# A Minibinder for a STAS/SEC14 Domain-Containing Protein

The target was a STAS/SEC14 domain-containing protein from *Asticcacaulis*.

Target sequence: MAMRSRITVRLDEERKIILFRVVGDVDGAEIVDTLMKTYAALPAPWTYHRILDMRRHDGLMHLSHIDDLRQRWQAMAGEHHNAMRGAIITHNPVSFARIGNVRTSFNNKNIYTFRDLEDGMAWVENGELPEYEMADELRFAANF

Starting binder: MTEKVVDVDEYPEVFADLFAALAAGYPDDFEPDPPDDDDDEFDRAISAPRYLDLTVFRDDDGRLRVRVALRRNR

Folding the sequences together gives this model.
Amino acid sequence: MAMRSRITVRLDEERKIILFRVVGDVDGAEIVDTLMKTYAALPAPWTYHRILDMRRHDGLMHLSHIDDLRQRWQAMAGEHHNAMRGAIITHNPVSFARIGNVRTSFNNKNIYTFRDLEDGMAWVENGELPEYEMADELRFAANF
Amino acid sequence: MTEKVVDVDEYPEVFADLFAALAAGYPDDFEPDPPDDDDDEFDRAISAPRYLDLTVFRDDDGRLRVRVALRRNR
Repeated sequence: MAMRSRITVRLDEERKIILFRVVGDVDGAEIVDTLMKTYAALPAPWTYHRILDMRRHDGLMHLSHIDDLRQRWQAMAGEHHNAMRGAIITHNPVSFARIGNVRTSFNNKNIYTFRDLEDGMAWVENGELPEYEMADELRFAANF
Repeated sequence: MTEKVVDVDEYPEVFADLFAALAAGYPDDFEPDPPDDDDDEFDRAISAPRYLDLTVFRDDDGRLRVRVALRRNR
């Protein structure tokens, strides 16, 4: 019974957080589909903070899948699409840059990428950013 | 009646049923959280005394399945 590749979903109703963890060789399309199925099963998914832990994912989520997730989420949540905070946890510097570019291109100020879960939790719960994200924010502001 | 495994096509219905049960307050005879794992940090991120836990995975036959549970944190 081998359960090497998986996506775990945990709902913390008290804190209004949906946590996702991707483990192993999981296709980006499956990641998007699982996130959207979870959201669709909730009466008001935009009332939750969202955490996507990619640290154990074997691979790289393509820009087309990131954009597909963004578009499907915006279609579902409408004007509420940016109401709650989001955190993506990854050790992969390419993923870090890609998500930063999507955030900048679509002016989505509530989603950030973090190196560890503790930093992501501090962001979604308290709106607190670590220094490495504050430095990126200053560069972003300087370039606009 | 703590865990069950269903076809992934049942994901929306199972999720909605468990979400409703979570909102309604489960009896005190929840299973204690199992020693799940290989990632204590992720488990410690949950602070709620009761939470919804689902895992999407492929079984030995290659079928996409969902394991679902309501768990008590500890």

All structures and outcomes here were computed, and none was tested in the laboratory.

## Helices and the paired strand

The first mutant combined Leu22Arg, Asp43Trp and Val56His. Binder Leu22 had grazed target Leu11 and Glu13, Asp43 had formed a salt bridge with target Arg10, and Val56 had paired backbones with target Ile7. The mutant ranked lower and was dropped. No reliable pose emerged, so the cause remained uncertain, although tryptophan could not have kept the salt bridge.

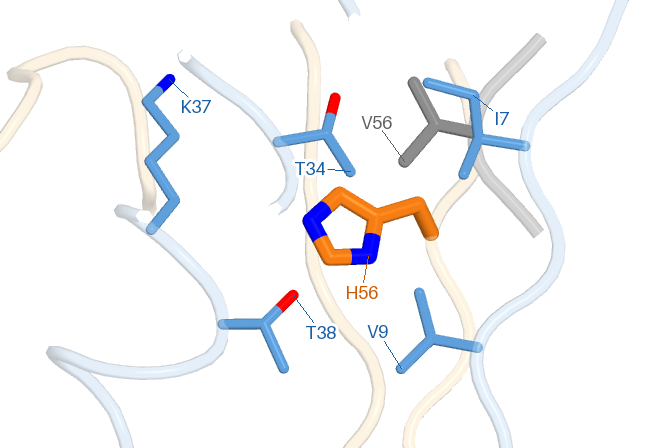
Val56His near target Ile7, Val9 and Thr38, with the old side chain gray, the new one orange and target residues blue. The close-ups each come from a single predicted structure, whose polar contacts are dashed; the text follows the consensus of the predictions, so the two can differ.

Tyr11His, Phe42Tyr and Phe57Trp altered aromatics that had, respectively, hydrogen-bonded to target Thr38, lain against target Arg10, Leu19, Phe20 and Arg21, and touched target Met3. Predicted affinity was lower, and the starting design stayed. The model could not place this binder confidently either, leaving the responsible mutation unknown.

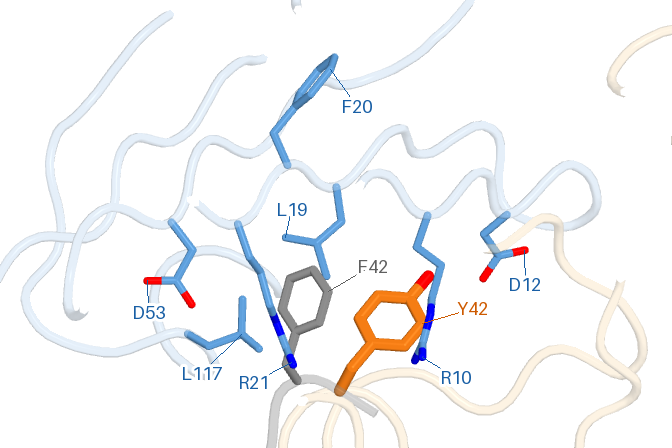
Phe42Tyr among target Arg10, Leu19, Phe20 and Arg21.

Phe19His came with Asp53Glu. Binder Phe19 had rested on target Leu11, Leu42 and Pro43, while binder Asp53 had bridged to target Arg10. This mutant was predicted to bind more tightly and became the best design so far. His19 kept the packing and added hydrogen bonds to target Glu13 and Tyr48, suggesting that a polar ring suited this partly polar site. Glu53 retained the bridge and reached target Thr8, so either mutation could have helped.

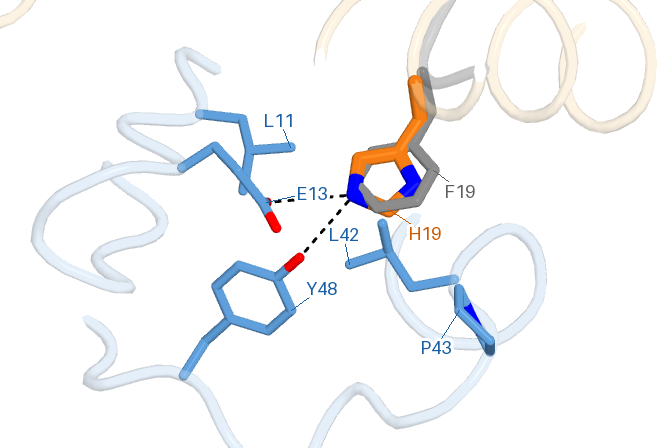
Phe19His beside target Leu11, Glu13, Leu42, Pro43 and Tyr48.

## Around the target's arginines

Asp39His, Glu41Asp and Leu54Val followed. Binder Asp39 had bridged to target Arg21 but lain near the like-charged target Asp53; Glu41 had met target Arg55 and Leu117; Leu54 had paired with target Val9. The mutant came out ahead in the prediction and was carried forward. Asp41 and Val54 preserved their contacts, His39 made no lasting ones, and binder Asp40 took over the Arg21 bridge. Relief of charge repulsion may have contributed.

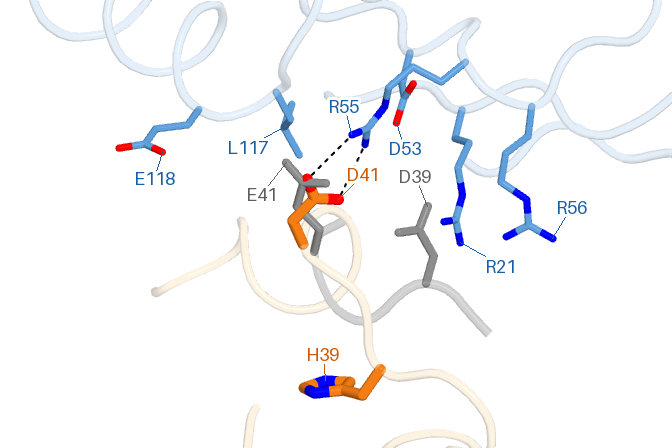
Glu41Asp and Asp39His near target Arg21, Asp53, Arg55 and Leu117.

Phe42Leu replaced a ring spread across target residues including Thr8, Arg10, Leu19, Arg21 and Leu117, while Val66Ala changed a residue without steady target contact. The pair ranked higher and was kept. Leu42 packed only on target Arg10 and Leu19, Ala66 stayed clear, and binder Asp9 gained a salt bridge with target Lys37. Leucine perhaps fitted more comfortably, but the reduced packing offered no clear explanation.

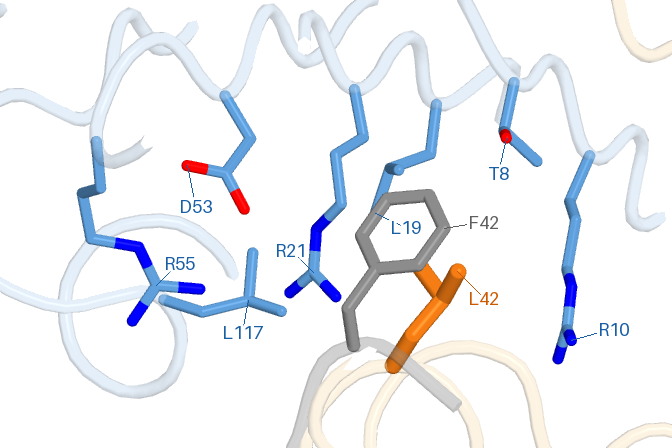
Phe42Leu beside target Arg10, Leu19 and Arg21.

## Margins and center of the interface

In Val8Leu, Ala23Val and Asp37Pro, the old residues were peripheral: Val8 had brushed target Lys37, Asp37 had brushed target Arg6, and Ala23 had lacked a steady partner. Predicted affinity rose, and all three were retained. Leu8 packed on target Lys37 and Val23 on target Glu13, plausibly against the hydrocarbon parts of those side chains. Pro37 made no stable contact, though it may have stiffened the start of the second helix. Binder His39 now hydrogen-bonded to target Arg10.

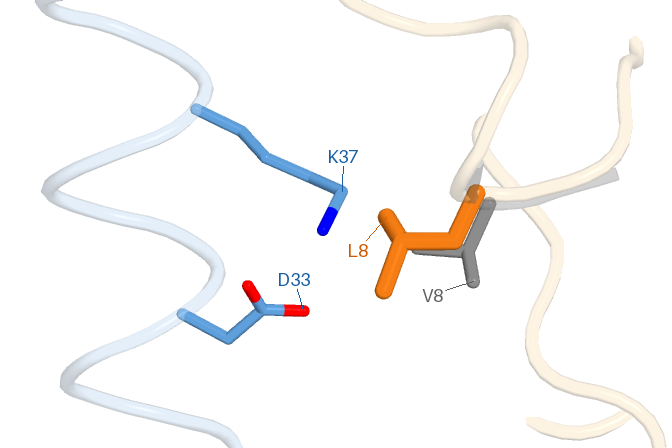
Val8Leu near target Asp33 and Lys37.

His39Gln, Asp41Ile and Leu42Lys all fell in that helix. Besides the His39 hydrogen bond, Asp41 had bridged to target Arg21 and Arg55, despite nearing target Asp53, and Leu42 had covered target Arg10, Leu19 and Arg21. The mutant was predicted to bind more weakly and was discarded. None of the new residues held onto the target. Removing an acid and adding a base probably suited this arginine-rich surface poorly.

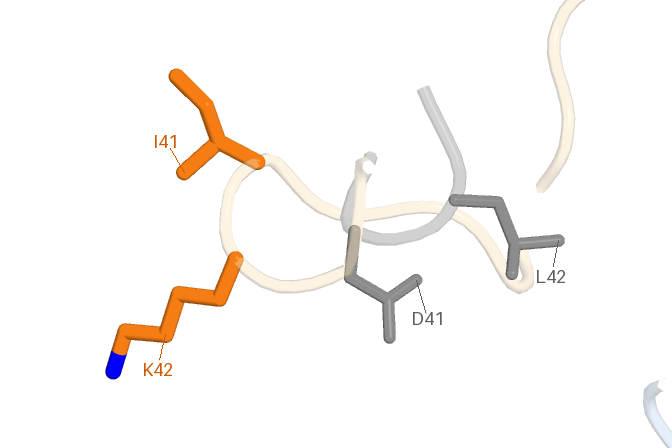
Asp41Ile and Leu42Lys, with the old binder laid onto the new pose and no target residue near enough to draw.

Leu52Arg and Leu64Phe changed strand residues that had, respectively, paired backbones with target Leu11 and leaned on target Glu30. The mutant fell far behind in the prediction and was set aside. Phe64 still touched Glu30, but Arg52 lost the pairing and only skimmed target Val9. A disturbed strand was the likelier cause, though neither mutation was tested alone.

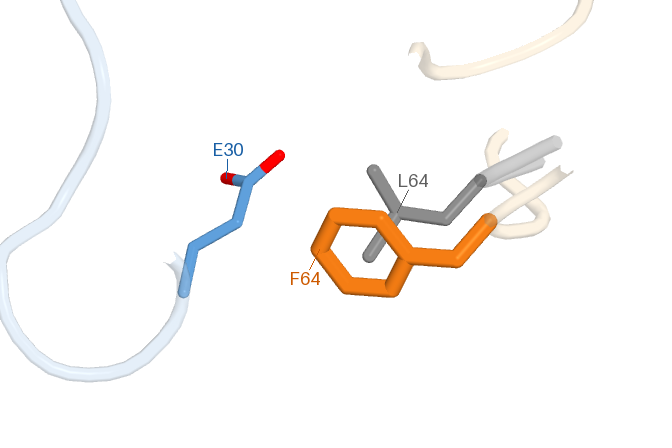
Leu64Phe beside target Glu30.

Tyr11Met and Leu52Val came next. Binder Tyr11 had packed on target Lys37 and Thr38, hydrogen-bonding to the latter, and Leu52 had paired with target Leu11. Predicted affinity was about the same, so the best design so far stood. Met11 kept only the Lys37 contact, while Val52, a good strand former, maintained the pairing. The tyrosine's hydrogen bond appeared dispensable here, perhaps offset by a restored bridge from binder Asp9 to target Lys37.

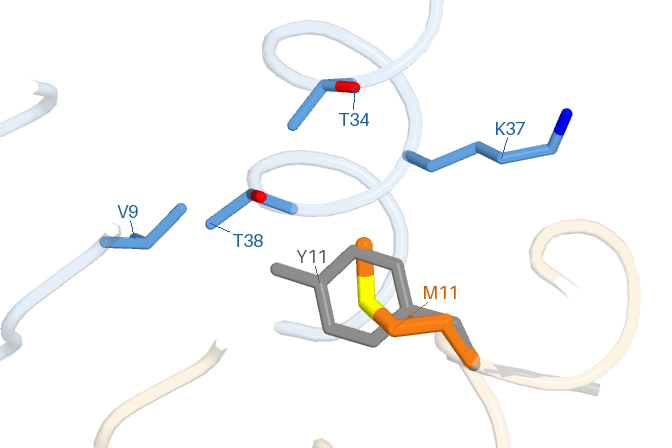
Tyr11Met near target Lys37 and Thr38.

## Loops and strands

Ser47Thr, Glu53Ser and Asn73Ser were made together. Binder Ser47 had hydrogen-bonded to target Arg15, Glu53 had bridged to target Arg10, and Asn73 had made no steady contact. By the model, this mutant was more likely to bind, and it became the best design so far. Thr47 and Ser53 only grazed the target, and Ser73 remained free. Elsewhere, binder Asp9 and Asp38 gained bridges to target Lys37 and Arg6. These may have compensated, but the local contacts did not explain the gain.

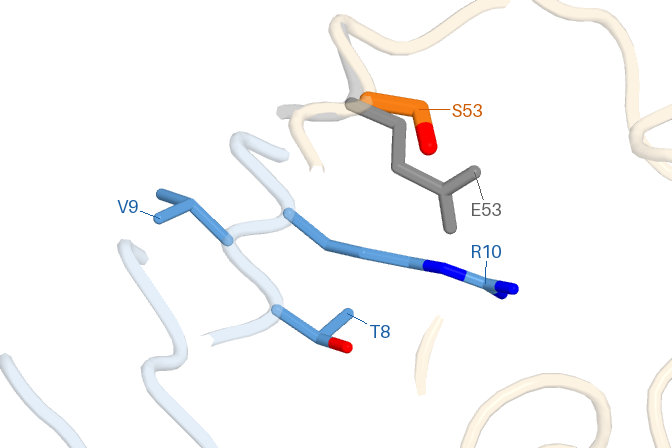
Glu53Ser near target Thr8, Val9 and Arg10.

Ala45Ile and Phe57Trp enlarged two residues. Binder Ala45 had nestled against target Leu117 and Met121, its backbone bonded to target Arg15, and Phe57 had touched target Met3. The mutant ranked far lower and was rejected. Its pose was uncertain; crowding at either site was conceivable, and Phe57Trp had now appeared in both this and an earlier setback.

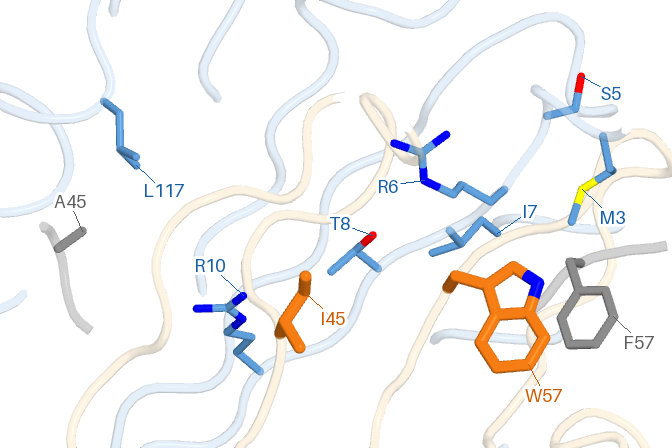
Ala45Ile and Phe57Trp laid onto the earlier design's pose, near target Met3, Arg10 and Leu117.

Asp43Ser, Tyr51Gly and Leu52Val replaced binder residues that had bridged to target Arg10, packed on that arginine and paired with target Leu11, respectively. Predicted affinity dropped sharply, and the mutations were not kept. No dependable pose was found. Since Val52 had been tolerated before, suspicion fell on the loss of Arg10's partners, or on glycine loosening the strand.

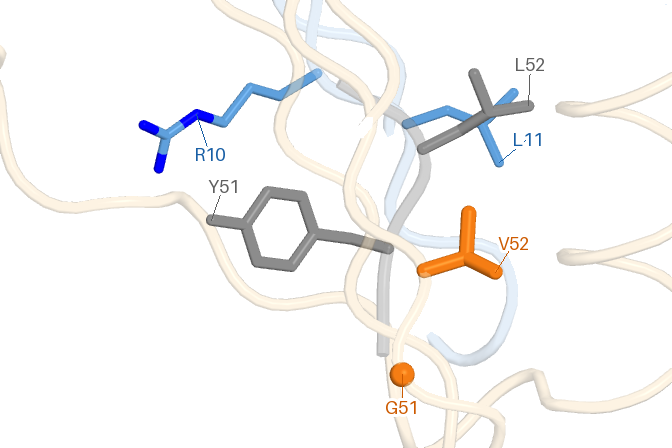
Leu52Val and Tyr51Gly laid onto the earlier design's pose, beside target Arg10 and Leu11.

Val54Trp and Arg58His also lay in that strand, where Val54 had paired with and packed on target Val9 and Arg58 had bridged to target Glu30. The mutant was predicted to bind much more weakly and was abandoned. Trp54 additionally reached target Leu11 and Thr38, but His58 lost the bridge, and binder Pro12 and Ala16 lost their target contacts. The bulky ring may have pried the first helix away, though the missing bridge could also have mattered.

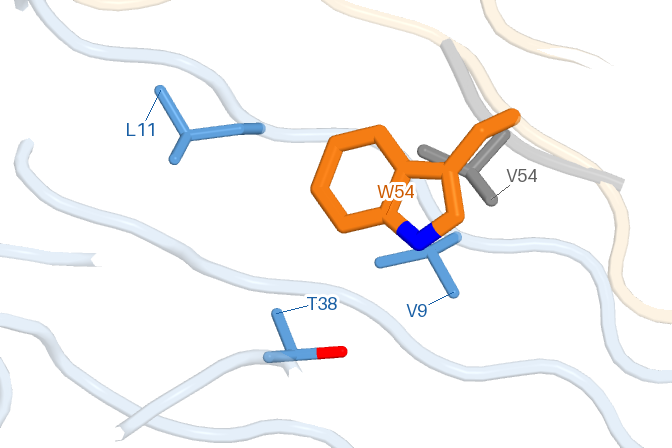
Val54Trp against target Val9, Leu11 and Thr38.

## The hydrophobic patches

Phe15Tyr was combined with Leu42Ile and Tyr51Met. Binder Phe15 had sat among target Leu11, Thr38, Ala41 and Leu42; binder Leu42 had touched target Leu19 and Arg21, and Tyr51 target Arg10. This mutant came out far behind in the prediction and was dropped. Without a trustworthy pose, no single mutation could be blamed, though a hydroxyl might have fitted poorly in Phe15's largely nonpolar site.

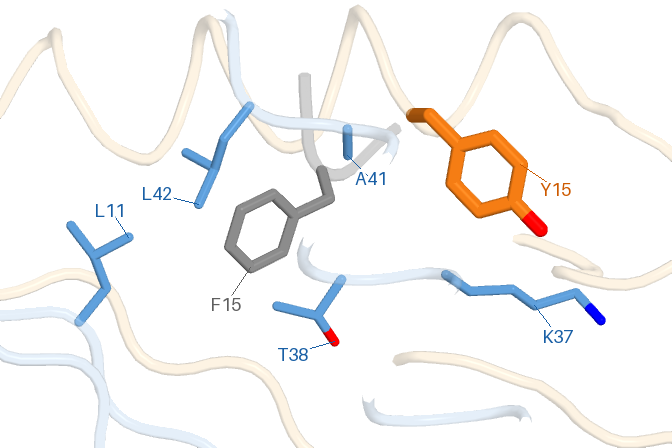
Phe15Tyr laid onto the earlier design's pose, among target Leu11, Thr38, Ala41 and Leu42.

Phe15Tyr returned at the same site with Asp41Gly and Leu64Gln. Binder Asp41 had bridged to target Arg21 and Arg55, and Leu64 had touched target Glu30. The model rated binding far less likely, and the best design so far remained. Again the pose was unresolved. The recurrence cast more doubt on Tyr15, but glycine also removed the bridges and could have destabilized the second helix.

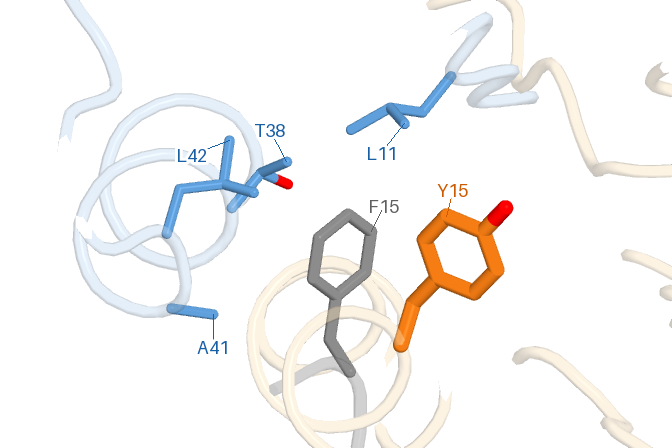
Phe15Tyr on the earlier design's pose, near target Leu11, Thr38, Ala41 and Leu42.

Leu42Ala and Ala48Ser changed binder residues resting, respectively, on target Leu19 and Arg21 and on target Asp12. The mutant ranked much lower and was not adopted. Ser48 gained a hydrogen bond to target Asp12, but Ala42 lost contact, and binder Asp38 and His39 lost hydrogen bonds to target arginines. Alanine was probably too short to anchor the helix.

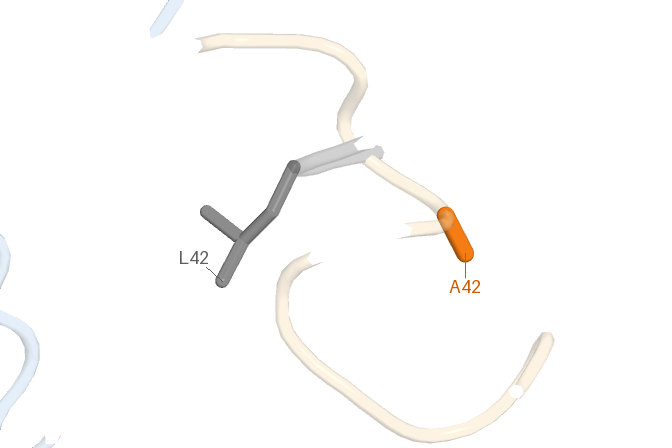
Leu42Ala, with the old binder laid onto the new pose and no target residue within drawing range.

## What the target wants from a binder

The best design overall was the mutant that added Ser47Thr, Glu53Ser and Asn73Ser. It ranked far above the start and had a confidently predicted interface.

Final binder: MTEKVVDLDEYPEVFADLHAALVAGYPDDFEPDPPDPDHDDLDRAITAPRYLSVTVFRDDDGRLRARVALRRSR

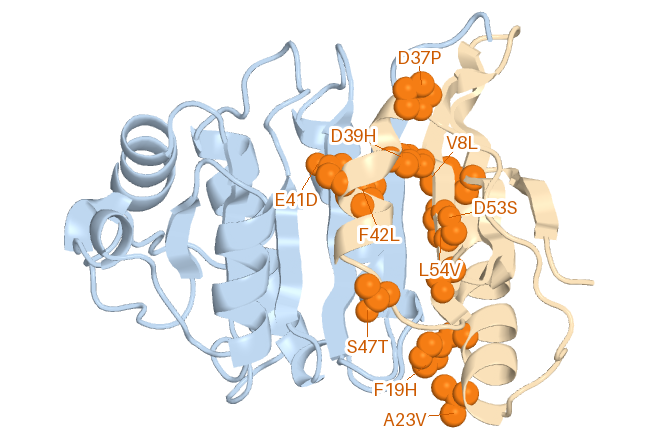
The final complex, with the target pale blue, the binder pale orange and side chains differing from the start as orange spheres.

The predictions favored a binder strand pairing through positions 52, 54 and 56 with target Leu11, Val9 and Ile7, using modest hydrophobic side chains. In the first helix, they favored Phe15 on the nonpolar patch around target Leu42, and His19 reaching target Glu13 and Tyr48. In the second, they favored Leu42 on target Leu19, a small residue at 45, and acids at 38, 41 and 43 facing the target's arginines. Binder Tyr51 on target Arg10 and Arg58 opposite target Glu30 completed the pattern.

Because mutations always came in groups, the warnings were provisional. The predictions disfavored mutants with tyrosine at binder position 15, arginine at 52, tryptophan at 54 or 57, no acid at 41 or 43, or any tested replacement for leucine at 42.